The target is a nuclear transport factor 2 family protein from Alphaproteobacteria, or possibly one domain of it. The binding site spans a helical stretch, neighboring loops and strands, and mixes hydrophobic side chains with charged ones, notably arginines.

Target sequence: MSNALEDIRETLGAYFDALYFCDADRLSRVFHSAAVYATPDENPFLHRTMTEYFPIVAARQSGSSRNEARRDHIEAIDIAADNIALARVRCTIGTRDFLDFLTLVHVDGKWRIIAKVFKIIEHKQ

The binder is an antibody Fv, numbered sequentially along each chain.

Starting design: VH: QVQLQQSGPGLVKPSQTLSLTCGISGDSISNTDALWNWLRQSPSRGLEWLGRTYYYFSWENDYAVSMKSRITINPDTSRNQFSLQLNSVTPEDTAVYYCARVHDWEFDVPLGYLDVWGRGTLVTVSS VL: QSVLTQPPSASGTPGQRVTISCSGSSSKVKILLVNWYQQVPGKPPKLLIYYNSQRASGVSDRFSGSKSGTSASLAISGLQSEDEADYYCEALDKSTDETVFGGGTKLTVL

The two are predicted to dock like this:
Amino acid sequence: MSNALEDIRETLGAYFDALYFCDADRLSRVFHSAAVYATPDENPFLHRTMTEYFPIVAARQSGSSRNEARRDHIEAIDIAADNIALARVRCTIGTRDFLDFLTLVHVDGKWRIIAKVFKIIEHKQ
Amino acid sequence: QVQLQQSGPGLVKPSQTLSLTCGISGDSISNTDALWNWLRQSPSRGLEWLGRTYYYFSWENDYAVSMKSRITINPDTSRNQFSLQLNSVTPEDTAVYYCARVHDWEFDVPLGYLDVWGRGTLVTVSS
Amino acid sequence: QSVLTQPPSASGTPGQRVTISCSGSSSKVKILLVNWYQQVPGKPPKLLIYYNSQRASGVSDRFSGSKSGTSASLAISGLQSEDEADYYCEALDKSTDETVFGGGTKLTVL
Repeated sequence: MSNALEDIRETLGAYFDALYFCDADRLSRVFHSAAVYATPDENPFLHRTMTEYFPIVAARQSGSSRNEARRDHIEAIDIAADNIALARVRCTIGTRDFLDFLTLVHVDGKWRIIAKVFKIIEHKQ
Repeated sequence: QVQLQQSGPGLVKPSQTLSLTCGISGDSISNTDALWNWLRQSPSRGLEWLGRTYYYFSWENDYAVSMKSRITINPDTSRNQFSLQLNSVTPEDTAVYYCARVHDWEFDVPLGYLDVWGRGTLVTVSS
Repeated sequence: QSVLTQPPSASGTPGQRVTISCSGSSSKVKILLVNWYQQVPGKPPKLLIYYNSQRASGVSDRFSGSKSGTSASLAISGLQSEDEADYYCEALDKSTDETVFGGGTKLTVL
């Protein structure tokens, strides 16, 4: 029987892979369908449903297609009770570094992201 | 706010080079969240995307396949502008030419939506 | 022929709801994100809807966009005389990485 930390790390790994390859099908398997995507760093405030977010990811030119280096990692995972968690993760997409606060839930035997709230930390030259 | 100012001659003879310039105010041509596009429009062909220039670790260009052999788009960072040159024009190149910006941080390259447009320049190719 | 297909014309009376369709002309064209532009005669196109359903800043909520399968739609509710214009859909053709436009739809308001 897997433990929650290993299962959450697997979900987060799949999340990073989906973003690097711009693979919306993989992305849809790690997000809960009711999940929220949001950042306060845009004006007007940026908020997307999963049906809005997944096509955007699918439309990107992937970091893989441009031979970009993988720069993603997990900074922290905090598990509360047996069915909710928080993760703080970082990744680079193109010229931008992102910090994500991810809320996860355990539903139907799987850990899924229910909220992605993020910040653009730095633009690369 | 952000504005695009087009300039260039409105009459070009067949076989010559069409040359237009788009000046940018309220933004920088080096903005890594932006792509700088040329388009044209004619009654017979509608709206056509011609190409773009943008900065993604280096200056890059994408050109429509139909135009690739004749088109050059160049950024000019010192003047905050970008140019269109179309070689060997024929009367079929008569159109209103537009410059336009894509601006979207979620899409570095080559995607987005054209949020700011120049006013257009009618270029007539006639002897 | 254009990569994106729109009806060449549409019409309605004031107060009606009108829809304009946009679809890929080939099975190889994947339409993931569709943008919509309004063009009044003598002016450049103006962004209305981006990424299928997002309204551009300052655009009336009478304008809405949607996508279902291989087809996208622009809807105009509460039709007004000033809505009389040409409407263009636009998308990225993922097979060529080119920006492509539909042929345009001339909307007439009776």

All structures and binding effects described here are computed predictions, not measurements. Binder residues are marked heavy or light, and all others belong to the target. Each candidate is made from, and compared with, the best design so far, called the working design.

## Candidate 1: heavy 107

Substituting F to V at heavy position 107, in CDR-H3, leaves predicted binding about the same. Valine packs against target I56 and R60 as phenylalanine does, suggesting that the aromatic ring is dispensable. Heavy D33 loses a hydrogen bond to target H123. The starting design remains the working design.

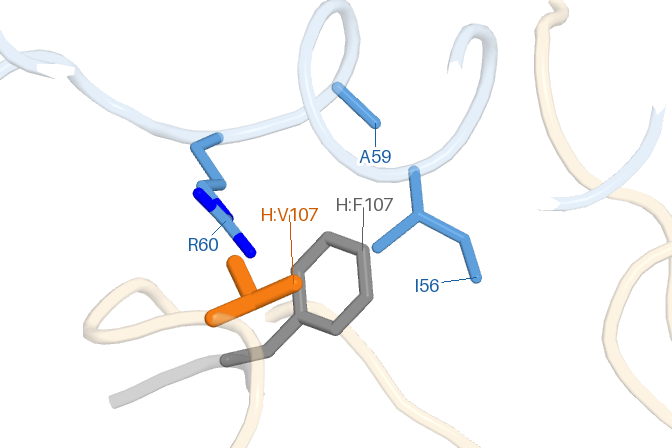
F to V at heavy position 107 (old side chain gray, new orange) beside target I56, A59 and R60 (blue). In every panel, a dashed line is a polar contact in that particular model; the text counts only contacts that most of the models share.

## Candidate 2: heavy 105 and 107

With W to N at heavy position 105 and F to V at 107, the candidate is predicted to bind better. Tryptophan hydrogen-bonds to target E42 and packs on E42, L46, F98, F118 and I120. Asparagine keeps only the packing on E42 and a backbone hydrogen bond to R96. Heavy V107 trades I56 for I93, and heavy E106 gains L46.

Since valine alone is neutral, the gain points to asparagine or the pairing. Less bulk may let neighboring loop residues settle against the strands. Both substitutions enter the working design.

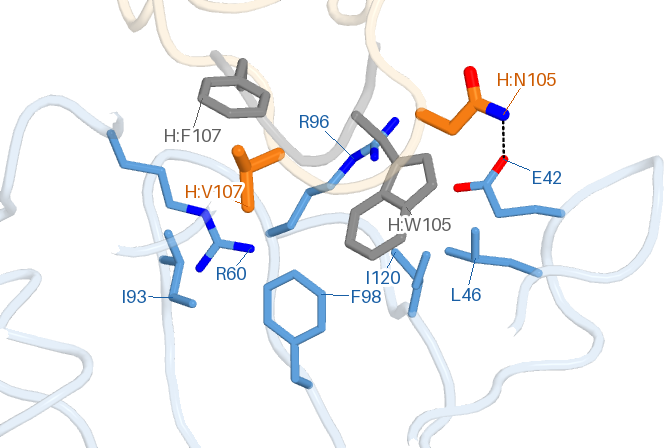
W to N at heavy position 105 and F to V at 107, with target E42, L46, R60, I93, R96 and F98.

## Candidate 3: heavy 105 and 108

Combining N to D at heavy position 105 with D to L at 108 makes little difference to predicted binding. Heavy D105 gives up target E42 and R96 for a salt bridge with R48. Heavy L108 cannot make the old aspartate's side-chain hydrogen bonds to T95 and packs on R60 instead. Gains and losses may cancel, and neither substitution is kept.

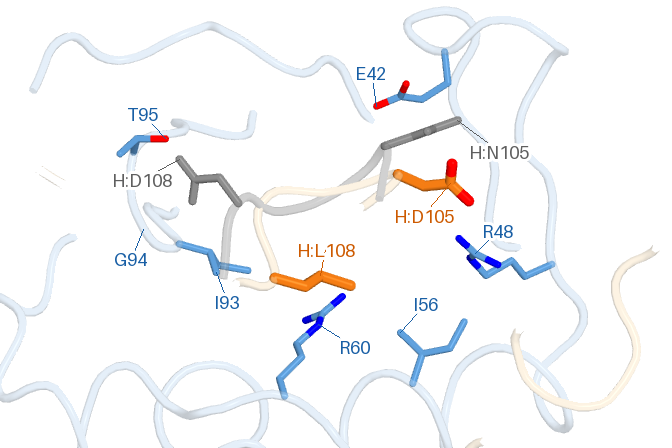
N to D at heavy position 105 and D to L at 108, with target E42, R48, R60 and T95.

## Candidate 4: heavy 108

D to G at heavy position 108 is predicted to stabilize the complex. Aspartate packs on target T95 and hydrogen-bonds to its side chain and backbone, whereas glycine bonds to T95 through its own backbone. Next door, heavy V109 gains packing on I93. Glycine's conformational freedom may let the loop fit more closely, without the cost of stripping water from a carboxylate. It joins the working design.

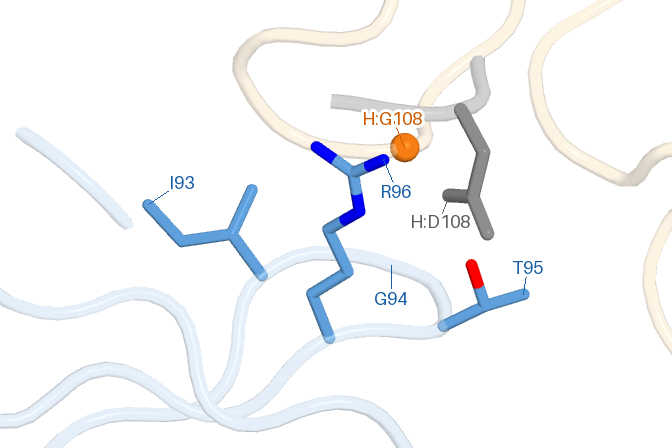
D to G at heavy position 108, with target I93, G94, T95 and R96.

## Candidate 5: heavy 110, light 32 and 92

The candidate carrying P to E at heavy position 110, L to H at light position 32 and L to W at light position 92 is predicted to bind worse. Where proline only grazes target R66, glutamate forms a salt bridge, and it also contacts R60 and Q61. Light H32, in CDR-L1, preserves leucine's packing on A58 and A59, while light W92, in CDR-L3, finds no lasting partner. Heavy V109 loses R60 and I93, which may outweigh the new polar contacts. The working design stands.

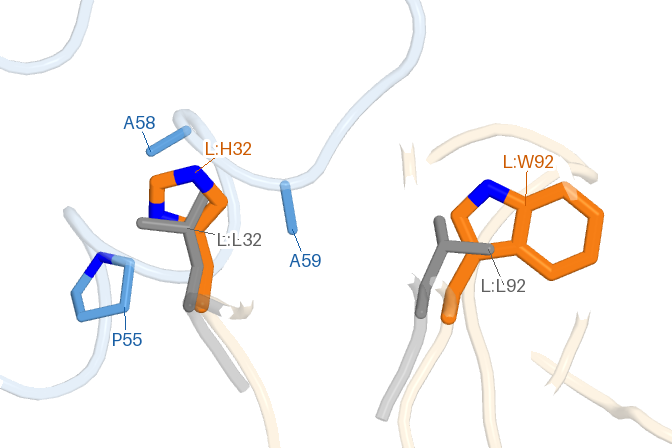
L to H at light position 32 and L to W at 92, with target P55, A58 and A59.

## Candidate 6: heavy 110

On its own, P to E at heavy position 110 is predicted to destabilize the complex. The salt bridge with target R66 appears again, and heavy V109 again leaves R60 and I93. Heavy N105 also loses a hydrogen bond to E42. In this loop context, reaching R66 seems to cost more in packing than the charge pair returns. The substitution is set aside.

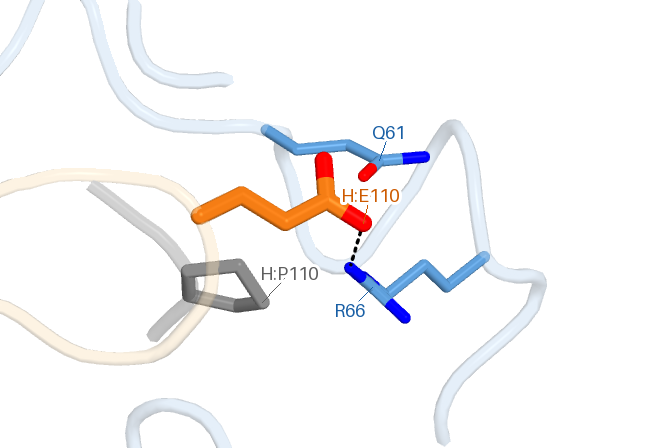
P to E at heavy position 110, with target Q61 and R66.

## Candidate 7: heavy 111, light 33 and 92

L to T at heavy position 111, L to M at light position 33 and L to H at light position 92 together give worse predicted binding. Heavy L111 packs on target A59 and R60, but the smaller, polar threonine only brushes A59. Light M33 retains P55, I56 and A59, and light H92 makes no stable contact. Heavy E106 gains contacts with I56 and R60 but loses its hydrogen bond and packing with Y37. No single cause can be isolated, and nothing carries forward.

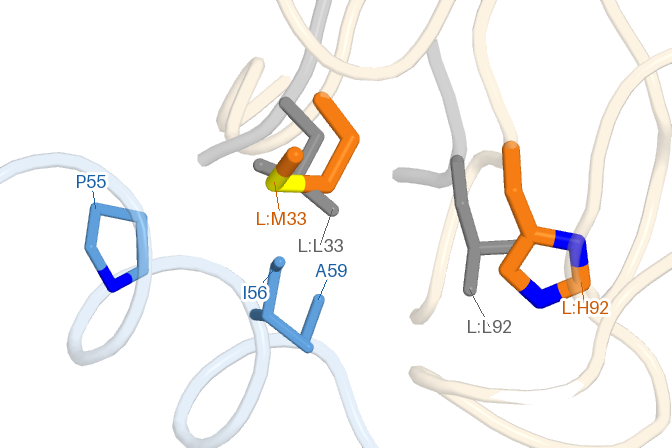
L to M at light position 33 and L to H at 92, with target P55, I56 and A59.

## Candidate 8: heavy 32, light 33 and 54

This candidate has T to H at heavy position 32, L to M at light position 33 and Q to H at light position 54, and is predicted to bind far worse. Heavy position 32, in CDR-H1, stays peripheral. Light M33 loses target A59. Light H54, in CDR-L2, replaces glutamine's hydrogen bond to E52 with packing and bonds to R48 instead. Heavy E106 and V107 also lose contacts with Y37, R96 and F98. Changes at the edge may disturb CDR-H3, though the contacts do not fully explain so large a drop. The working design is retained.

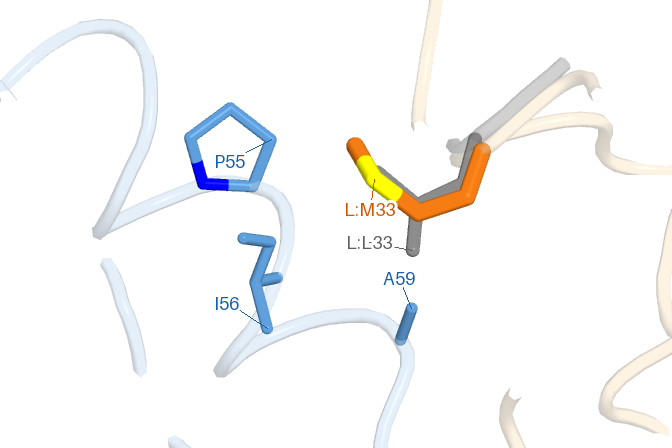
L to M at light position 33, with target P55, I56 and A59.

## Candidate 9: heavy 107, light 92

Pairing V to P at heavy position 107 with L to K at light position 92 is predicted to destabilize the complex. Proline matches valine's packing on target R60, I93 and F98, while lysine loses leucine's faint contact with A59. Despite some new packing elsewhere, heavy E106 loses Y37 and heavy Y56 loses T95. Proline's constrained backbone may misalign the adjacent glutamate, but lysine could also contribute. Neither is adopted.

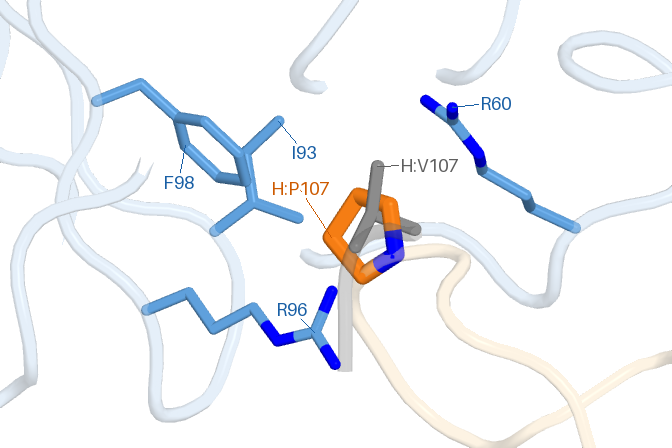
V to P at heavy position 107, with target R60, I93, R96 and F98.

## Candidate 10: heavy 56 and 109, light 53

Predicted binding is worse with Y to H at heavy position 56, V to M at heavy position 109 and S to N at light position 53. Heavy Y56, in CDR-H2, packs on target R66, E68, G94 and T95 and hydrogen-bonds to E68. The shorter histidine reaches only G94 and T95. Heavy M109 keeps R60 but loses I93. Light N53 adds a hydrogen bond and packing at E52, apparently too little to compensate. The working design is unchanged.

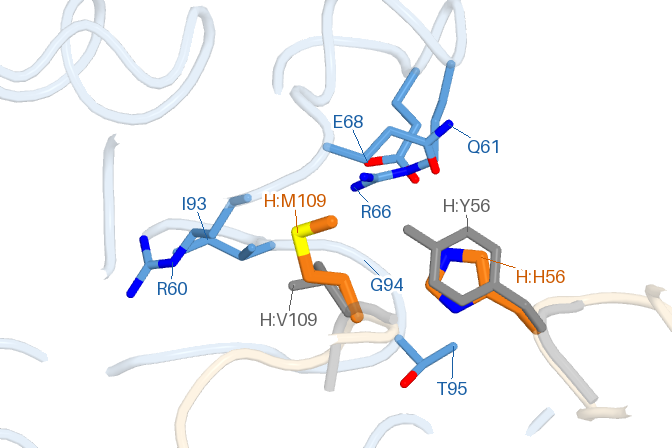
Y to H at heavy position 56 and V to M at 109, with target R60, R66, E68, I93, G94 and T95.

## Candidate 11: heavy 111, light 32

With L to P at heavy position 111 and L to H at light position 32, predicted binding is essentially unchanged. Proline keeps target A59 but loses R60, and histidine covers A58 and A59 as leucine does. Heavy E106 loses packing on Y37 and heavy V109 on I93, with no evident net cost. The pair is tolerated but not adopted.

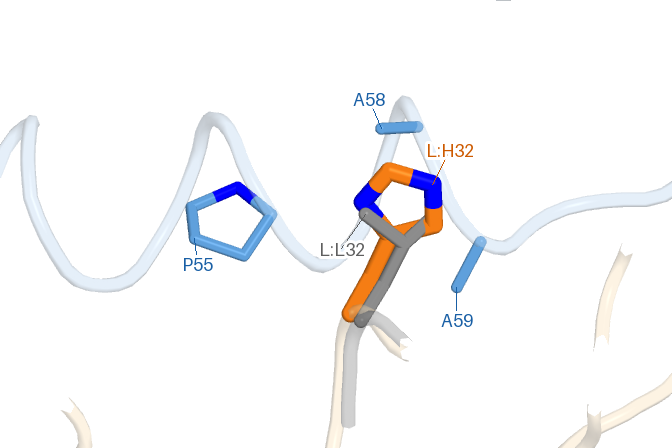
L to H at light position 32, with target P55, A58 and A59.

## Candidate 12: heavy 105 and 110, light 33

N to W at heavy position 105, P to E at heavy position 110 and L to N at light position 33 are predicted to destabilize the complex severely. No reliable binding pose emerges, so new contacts cannot be assigned. Plausibly, tryptophan crowds the loop near target E42 and R96, while polar asparagine poorly suits the P55, I56 and A59 patch that light L33 covers. All three are discarded.

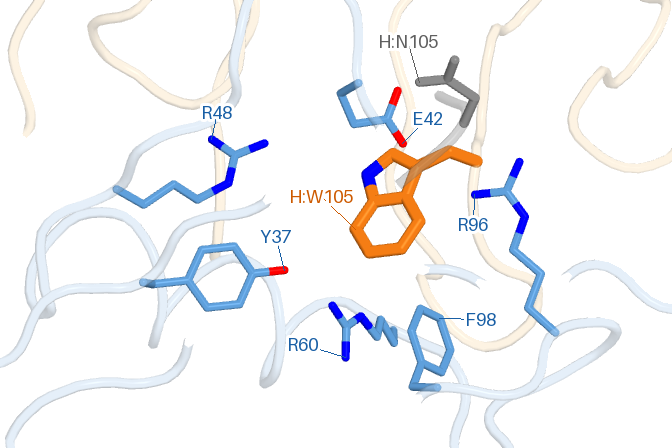
N to W at heavy position 105, laid onto the working design's pose, with target Y37, E42, R48, R96 and F98.

## Candidate 13: heavy 110 and 111, light 32

The combination of P to E at heavy position 110, L to P at heavy position 111 and L to H at light position 32 is predicted to bind better. Glutamate now forms a salt bridge with target R60, rather than R66, and packs on I56 and R60. Heavy P111 rests on A59, light H32 covers A58 and A59, and heavy V109 gains a backbone-to-backbone hydrogen bond with Q61.

Glutamate alone is unfavorable and the other two together are neutral, so the benefit depends on context. Moving the proline one position along may aim glutamate at R60 while preserving the packing of heavy V109. All three enter the working design.

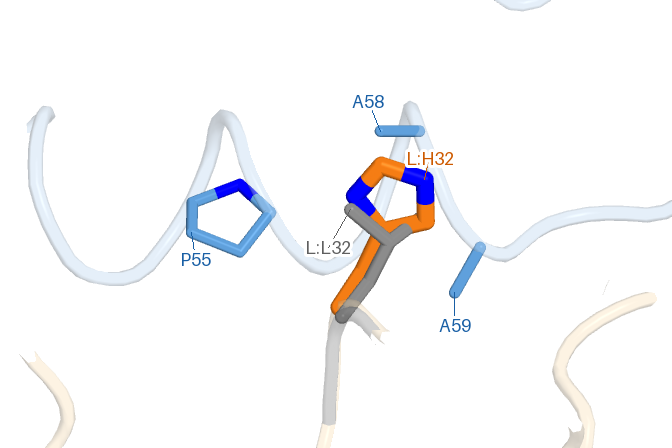
L to H at light position 32, with target P55, A58 and A59.

## Candidate 14: heavy 105, light 52 and 54

With N to D at heavy position 105, N to V at light position 52 and Q to K at light position 54, the candidate is predicted to bind far worse. Its placement on the target is too uncertain to read contacts from. Beforehand, heavy N105 and light N52 lie at the interface's fringe, and light Q54 hydrogen-bonds to target E52. Lysine might seem a good partner for E52, but target R48 is also nearby. The cause is unresolved, and the working design stands.

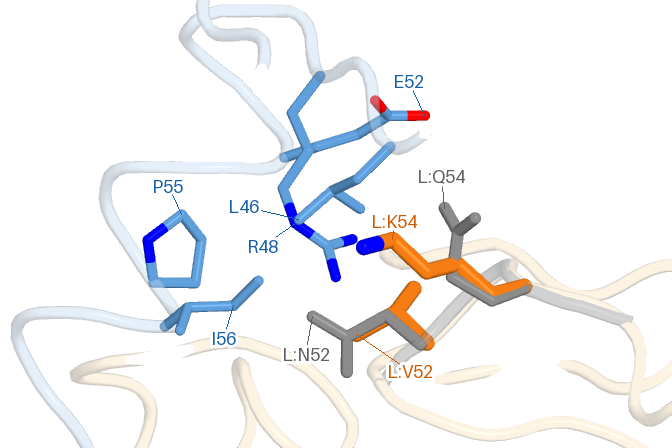
N to V at light position 52 and Q to K at 54, laid onto the working design's pose, with target R48, E52 and P55.

## Candidate 15: heavy 106

E to D at heavy position 106 is predicted to destabilize the complex. Glutamate hydrogen-bonds to target Y37, packs on Y37 and L46, forms a salt bridge with R48 and bonds to R96 through its backbone. Aspartate instead hydrogen-bonds to T95 and packs on R96, while heavy V107 and E110 lose packing. Although its charge is the same, aspartate is probably too short to reach Y37 and R48 and offers little nonpolar surface in exchange. Glutamate stays.

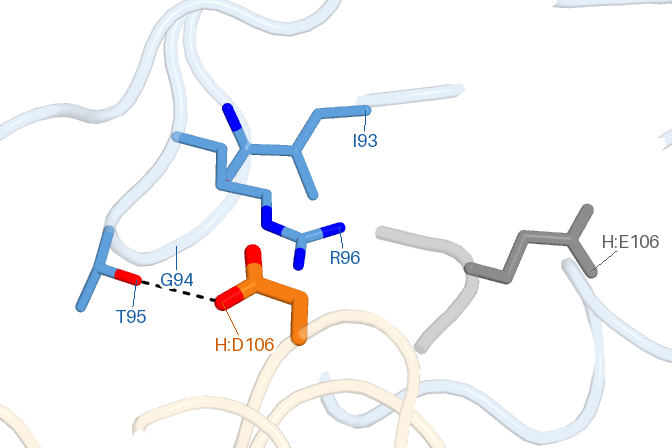
E to D at heavy position 106, with the old binder laid onto the new pose beside target I93, G94, T95 and R96.

## Candidate 16: heavy 107, light 52

V to I at heavy position 107 together with N to E at light position 52 gives much worse predicted binding. Isoleucine adds target I93 to valine's R60 and F98, but heavy V109 and E110 lose packing on R60, and the backbone bond to Q61 disappears. Light E52 has no persistent contact. Extra bulk may displace the loop, or the new charge may be unfavorable near the target's own E52. Neither substitution is kept.

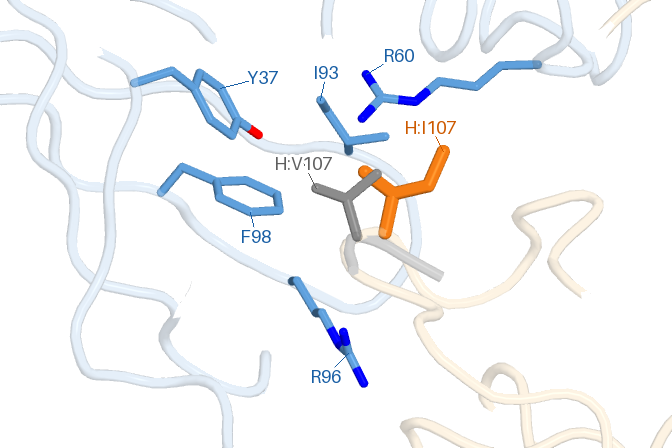
V to I at heavy position 107, with target Y37, R60, I93, R96 and F98.

## Candidate 17: heavy 106, light 53

E to L at heavy position 106 with S to R at light position 53 leaves predicted binding roughly level. Leucine abandons target Y37, L46 and R48 and packs on I93, R96 and F98, while heavy V107 loses R60 and F98. Light R53 turns serine's marginal contact with target E52 into a salt bridge. The new packing, the new charge pair or both may offset the losses. The working design is retained.

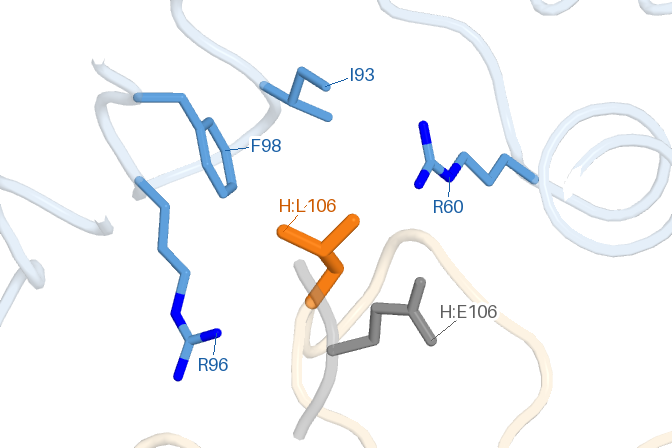
E to L at heavy position 106, with the old binder laid onto the new pose beside target R60, I93, R96 and F98.

## The resulting design

Candidate 13 is the best overall. It is predicted to bind far better than the starting design, with a confidently modelled interface. Its heavy chain carries W to N at position 105, F to V at 107, D to G at 108, P to E at 110 and L to P at 111. Its light chain carries L to H at position 32.

Final design: VH: QVQLQQSGPGLVKPSQTLSLTCGISGDSISNTDALWNWLRQSPSRGLEWLGRTYYYFSWENDYAVSMKSRITINPDTSRNQFSLQLNSVTPEDTAVYYCARVHDNEVGVEPGYLDVWGRGTLVTVSS VL: QSVLTQPPSASGTPGQRVTISCSGSSSKVKIHLVNWYQQVPGKPPKLLIYYNSQRASGVSDRFSGSKSGTSASLAISGLQSEDEADYYCEALDKSTDETVFGGGTKLTVL

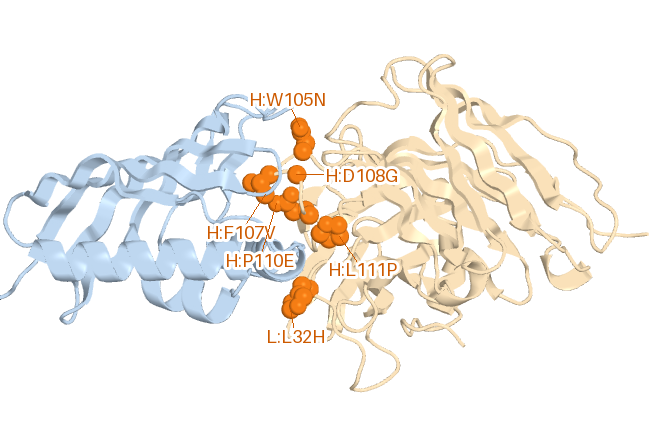
The final complex, with the target pale blue, the binder pale orange and side chains that differ from the start as orange spheres.

## What this target wants

The predictions favor a closely fitted CDR-H3: a small, neutral polar residue at heavy position 105, glycine at 108, and compact valines at 107 and 109 against target R60, I93 and F98. Heavy E106 supplies a long acidic side chain for Y37 and R48, although leucine is tolerated alongside light R53. Heavy E110 pairs with R60 and is favored in company with heavy P111 and light H32.

Around that loop, the modelled interface uses aromatic heavy Y56 and F57 over target G94 and T95, and acidic heavy D33 against R96. Light H32, L33 and Y51 cover the helical patch from P55 to A59, and light Q54 hydrogen-bonds to target E52.

The predictions disfavor shortening heavy E106 to aspartate and introducing heavy E110 alone. Substitutions at light positions 33, 52, 54 and 92 appear only in unfavorable combinations, so they warrant caution without individual blame. New salt bridges tend not to pay when the loop loses its packing on R60 and I93.